An exposed β-strand edge poses a double chemical problem: its backbone offers hydrogen bonds that demand precise alignment, while the side chains around it mix hydrophobic and charged groups. Our target, a bacterial nucleotidyltransferase, presents such a site to a 94-residue minibinder. All structures and binding effects here are computed, not measured in a laboratory.

Target sequence: MTSAFERLLADLSEAGVDYILVGGLAVAFCGHVRATEDVDILVQVDDENLARLLEVLAGFGEGAASGLQADDFTLEEGAIRVVEEFPLDIFTQMSGYRYEDLESMTTTRRVNDHTIRHLNIEGLITLKEESLRDKDQMDVAALRRIQEEEE

Starting binder: RRSYAYAYRPLEELLERSSEELLKARNAEVIIGGERIPLLEVDAEELWRRIDEEDENALIEMPDGERYRIADVSEEEFLRMFRELQRKARERRR

Folding the sequences together gives this model.
């Protein structure tokens, strides 16, 4: 894994941002490693959390996100993409699920002196099982296999 | 281009717009793999293949700069939606 995305995630955790790492990187953290360059996070929409998020984003890379404001983050499908050394997608809703709906299906990973929070296997399956994309169904199959082996 | 930020929405939200607004898609572009291709010059089946094999983050950009991501639908739904968008963009008005 590259250290550039680990620094961003560590900064989010250090600032106390309520986020959950999702997508391909979270799948890799759960044991199904495949190539991914994107960082995908799901964030809680409330004024204090968004303020902390925006402060971290202003220092991310060359400052492409510095023009973002809290009201750019609505509880709708879609994302805000920030392209720096790597692409970061910021979601407030995914497949009808919000931060609060998935928050109990998370786990953590230590990276250096920081803790990164990501969806666990159950949460990733929840997000992906109704997807019609082949990639997502392959992820679900792999994650279910890993889950069975842990039982 | 190195650093930038933008918002994107699901493709189905574009199709919820009025027929008058959808006519503006005649000047829309597909952004895929670093290329910009006029929407009306794109073959829907070839676009799906490229999304599936090359760049799942492909976008449709409307003339007003709004961006729509194509992902998270079946091939059948994509072809239906994209072809409908192309048809609406080709309609003659008045």
């Amino acid at each position: 894994m590259t250290s550039a995305f680990e620094r961003l995630l560590a900064d989010l955790s250090e600032a106390g941002v309520d986020y959950i790492l999702v997508g391909g990187l979270a799948v890799a953290f759960c044991g199904h490693v495949r190539a991914t360059e994107d960082v995908d996070i799901l964030v809680q929409v409330d004024d204090e959390n968004l303020a902390r998020l925006l402060e971290v984003l202003a220092g991310f890379g060359e400052g492409a996100a510095s023009g973002l404001q809290a009201d750019d983050f609505t509880l709708e499908e879609g994302a805000i993409r920030v392209v720096e050394e790597f692409p970061l997608d910021i979601f407030t809703q995914m497949s009808g699920y919000r931060y609060e709906d998935l928050e109990s299906m998370t786990t953590t990973r230590r990276v250096n002196d920081h803790t990164i929070r990501h969806l666990n296997i159950e949460g990733l399956i929840t997000l992906k099982e109704e997807s019609l994309r082949d990639k997502d169904q392959m992820d679900v199959a792999a994650l279910r296999r890993i889950q069975e082996e842990e039982e | 281009r190195r650093s930038y930020a933008y918002a994107y929405r699901p493709l189905e939200e574009l199709l919820e717009r009025s027929s008058e607004e959808l006519l503006k898609a005649r000047n829309a572009e597909v952004i895929i793999g670093g290329e910009r291709i006029p929407l009306l010059e794109v073959d829907a089946e070839e676009l799906w293949r490229r999304i599936d094999e090359e760049d799942e983050n492909a976008l449709i950009e409307m003339p007003d700069g709004e961006r729509y991501r194509i992902a998270d639908v079946s091939e059948e739904e994509f072809l239906r939606m994209f072809r409908e968008l192309q048809r609406k963009a080709r309609e003659r008005r008045r």

In the starting model, the binder's first strand pairs with the target's, making backbone hydrogen bonds from binder Y4, Y6 and Y8 to target V83, R81 and A79, respectively. Binder loops add contacts nearby. Every edit is to the binder, and each mutant is compared with the working design, meaning the best so far.

For the Y6S, E56D and N57Y mutant, the predicted strength of binding shrinks. Before the edits, binder Y6 and N57 rest against target R81, N57 hydrogen-bonds to target D38 and R81, and binder E56 forms a salt bridge with target K135. The mutant cannot be placed reliably on the target. Disturbed packing around R81 is a plausible cause, but no single edit can be blamed.

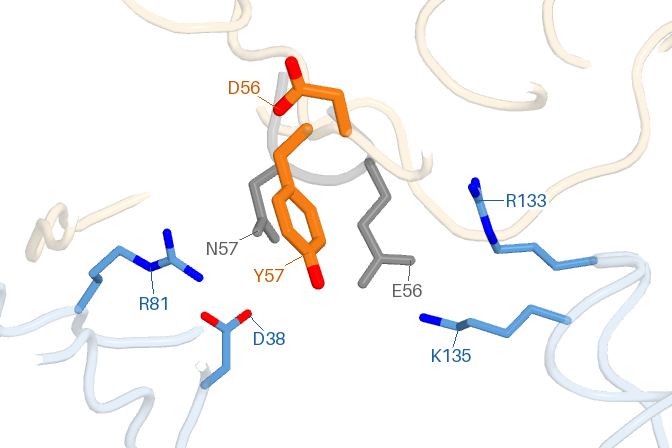
N57Y and E56D are overlaid on the earlier pose near target D38, R81, R133 and K135, with old side chains gray, new ones orange and target residues blue. Each close-up shows one of several predicted models, with close polar atoms joined by dashes; the text goes by what most predictions agree on, which may be fewer bonds.

Where Y8G is made, modelled affinity falls steeply. Binder Y8 lies against target G78, A79, R81 and D89 and hydrogen-bonds to D89. With glycine, no dependable binding geometry emerges, probably because the edit both removes the ring and loosens the paired strand.

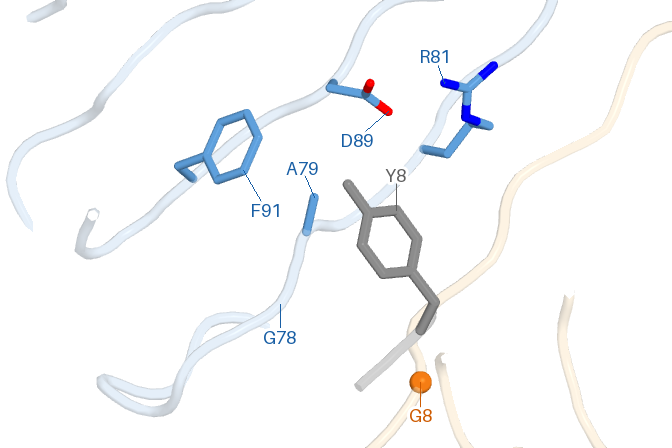
Y8G is shown with target G78, A79, R81, D89 and F91.

Note on D72R: predicted binding goes down. Binder D72 sits in a loop near target D136, so reversing its charge might seem to turn repulsion into attraction. Yet the mutant's placement is uncertain, and the original contact does not explain the loss.

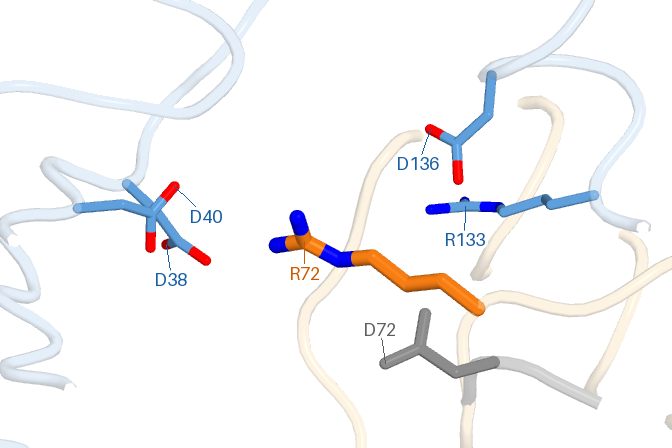
D72R is shown with target D38, D40, R133 and D136.

The A5G edit is predicted to hurt binding badly. The methyl group of binder A5, in the first strand, touches target V82, and without it the complex is poorly defined. Glycine likely costs both hydrophobic contact and backbone rigidity.

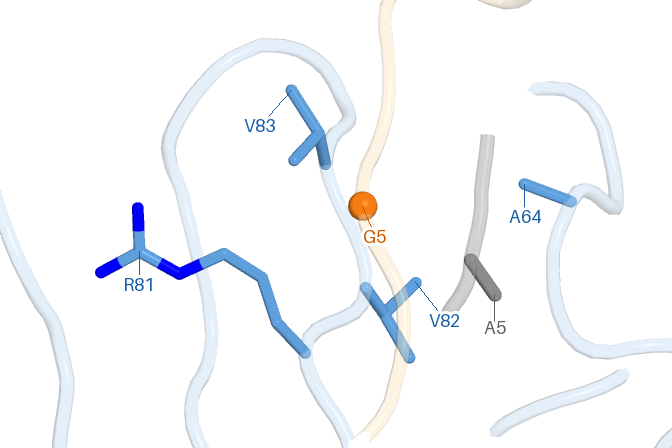
A5G is overlaid on the earlier pose beside target A64, R81, V82 and V83.

Set against the working design, the Y6F, Y8E and P10I mutant is predicted to bind far worse. It has no clear docked position. Binder Y6 loses its hydroxyl, the proline against target E77 is replaced, and an acid takes the place of the ring beside target D89. Repulsion from D89 could contribute, though the edits are not separated.

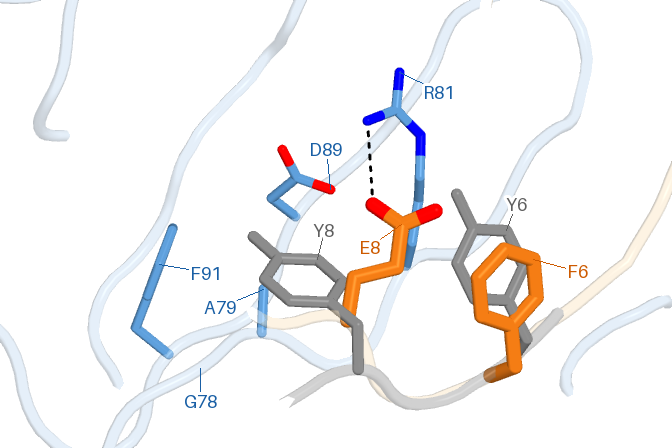
Y8E and Y6F are shown with target G78, A79, R81, D89 and F91.

For the Y6H, P10L and S74L mutant, computed binding strength drops sharply. The original residues lean on target R81, E77 and L132, respectively, the first two from the strand and the last from a loop. No trustworthy arrangement is found for their replacements, so we cannot tell which edit matters most.

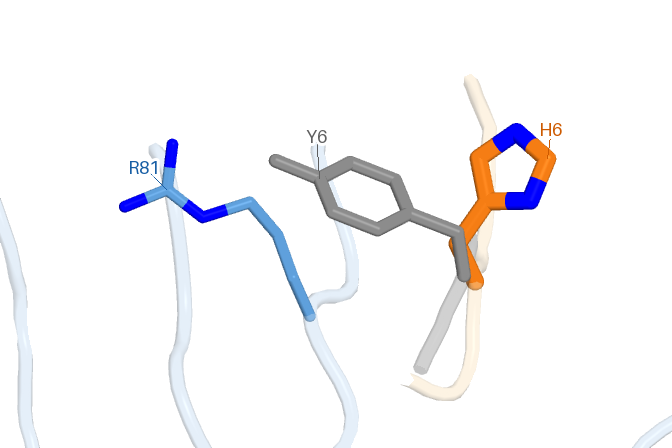
Y6H is shown with target R81.

Where R9F, E20Y and E56Y are made, predicted affinity slips. Binder R9 gives up its salt bridge to target E76, and the phenylalanine settles against target E77 and G78 instead. Binder Y56 loses the bridge to target K135 and finds no lasting partner, while helical position 20 has none before or after. The new packing apparently fails to repay the lost charge pairs.

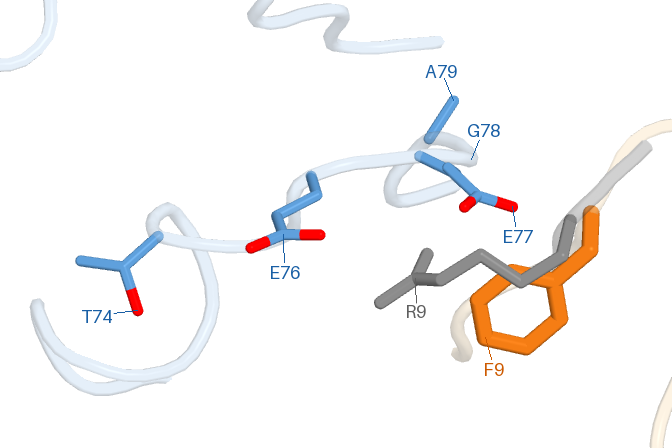
R9F is shown with target T74, E76, E77, G78 and A79.

Note on E77Q: predicted binding goes up. This is the binder's own E77, in its fourth helix, where it has no stable contact with the target. The glutamine just grazes target L132, which hardly explains the gain, although removing a negative charge may help. E77Q is carried into the working design.

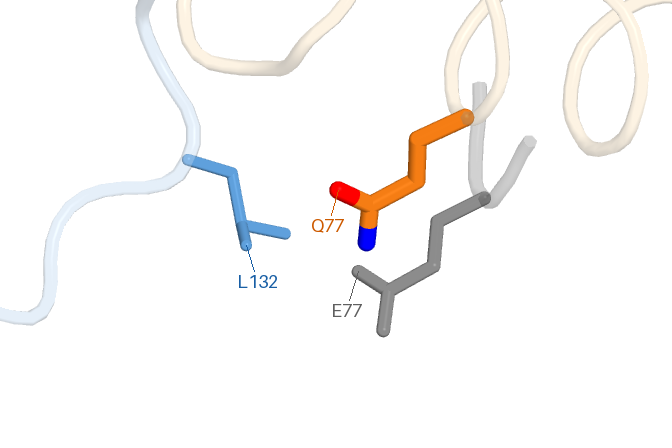
Binder E77Q is shown with target L132.

Together, Y4L, A7V and A71V severely hurt modelled binding. Binder Y4 pairs with and covers target V83, binder A7 brushes target A79 and I80, and binder A71 lightly meets target R133. The mutant has no reliable fit. Losing the ring or crowding either alanine site could be responsible.

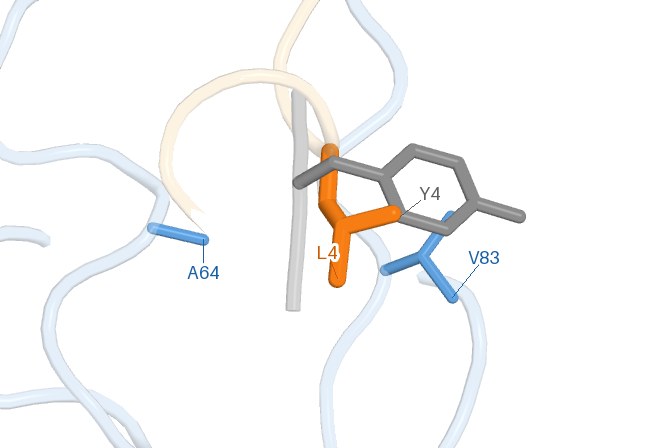
Y4L is shown with target A64 and V83.

Compared with the working design, the Y6E, W48Y and Q77E mutant is predicted to bind far worse. It removes the ring from target R81, alters a third-helix residue with no persistent target contact, and undoes the helpful glutamine. Its position on the target is unresolved, and both the lost ring and the reversal may contribute.

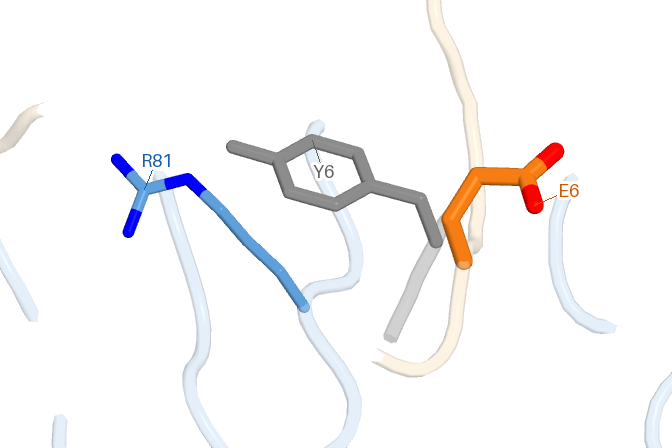
Y6E is shown with target R81.

For the A5I, E12P and V73A mutant, the expected strength of binding grows. Where binder A5 meets only target V82, isoleucine reaches target A65, L68 and I80 as well. Position 12, in the binder's first helix, holds no steady contact either way, and V73A gives up a glancing touch on target R133. Filling a hydrophobic patch with a strand-favoring side chain is the likeliest explanation, though A5I is not tested alone. All three edits join the working design.

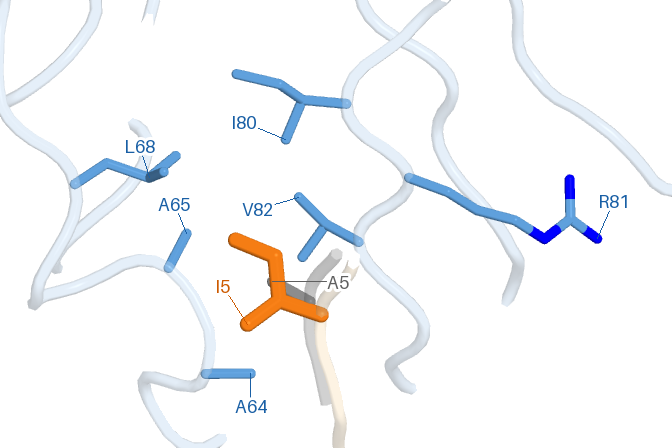
A5I is shown with target A64, A65, L68, I80, R81 and V82.

Where P10K is made, computed affinity plunges. Binder P10 rests against target E77, and the lysine forms a salt bridge with that same residue, while binder Q77 settles more fully onto target L132. These contacts look favorable and do not account for the result. Perhaps proline's hold on the backbone is worth more than a flexible charge pair.

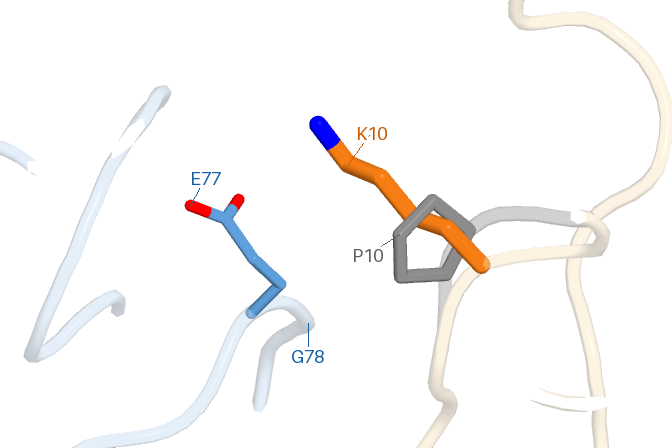
P10K is shown with target E77 and G78.

Note on S3R, Y4F and E56Y: predicted binding goes down a long way. The edits replace the serine that hydrogen-bonds to target E84, strip the hydroxyl from the ring on target V83, and remove the acid paired with target K135. The resulting complex is too uncertain to interpret. E56Y has now appeared in two weaker mutants, but in neither by itself.

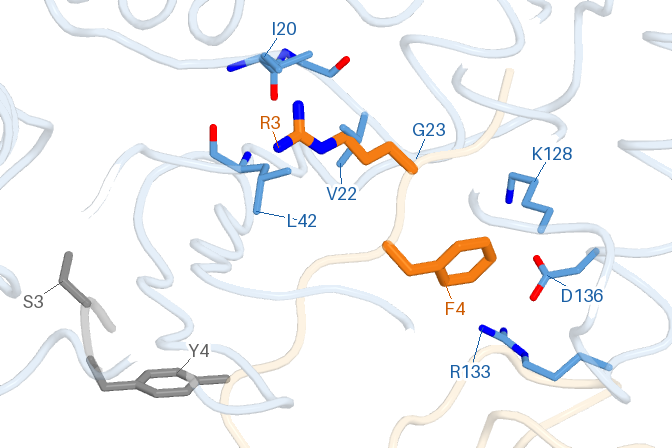
S3R and Y4F are overlaid on the earlier pose, with target residues including I20, L21, V22, K128 and R133.

The I5Y edit is roughly neutral for predicted binding. Tyrosine keeps contact with target A65, L68 and V82, and exchanges target I80 for G67. The patch seems to accept either a branched or an aromatic side chain of sufficient bulk. The working design keeps isoleucine.

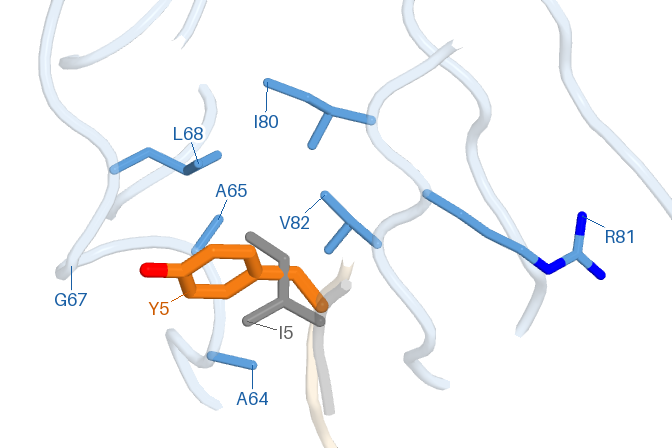
I5Y is shown with target A65, G67, L68, I80 and V82.

Weighed against the working design, the Y6E mutant is predicted to bind far worse. Binder Y6 pairs with the backbone of target R81, lies against that residue and makes a further hydrogen bond to it. Glutamate might seem a natural partner for arginine, yet no convincing complex results. With the edit now isolated, we can infer that opposite charge does not substitute for tyrosine's broad surface and preference for strands.

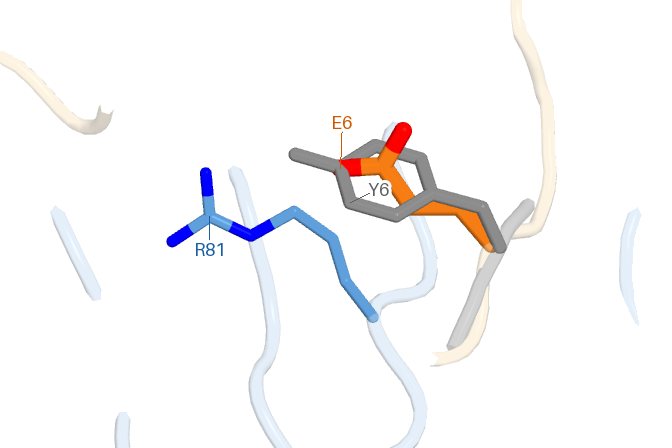
Y6E is shown beside target R81.

The best design overall carries A5I, E12P, V73A and E77Q, and it is predicted to bind far better than the start, with a confidently modelled interface.

Final binder: RRSYIYAYRPLPELLERSSEELLKARNAEVIIGGERIPLLEVDAEELWRRIDEEDENALIEMPDGERYRIADASEEQFLRMFRELQRKARERRR

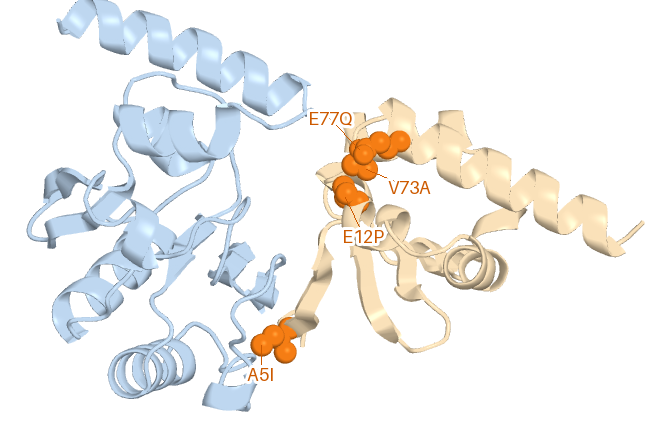
The final complex is shown with the target pale blue, the binder pale orange and the side chains that differ from the start as orange spheres.

For this target, the predictions favor a binder strand that pairs with target V83, R81 and A79 through positions 4, 6 and 8. They favor tyrosine at 6 against target R81, tyrosine at 8 reaching target D89, and a bulky, largely hydrophobic side chain at 5, isoleucine or tyrosine, on the patch around target A65, L68 and V82. Proline is preferred to lysine at binder position 10, and glutamine to glutamate at 77.

Binder S3, Y4 and N57, and the salt bridges from binder R9 and E56 to target E76 and K135, look worth keeping, though that evidence comes only from combined edits. The predictions argue against glycine at 5 or 8 and against choosing a residue merely because an opposite charge lies nearby: Y6E, P10K and D72R each offer such a pairing, and each weakens computed binding.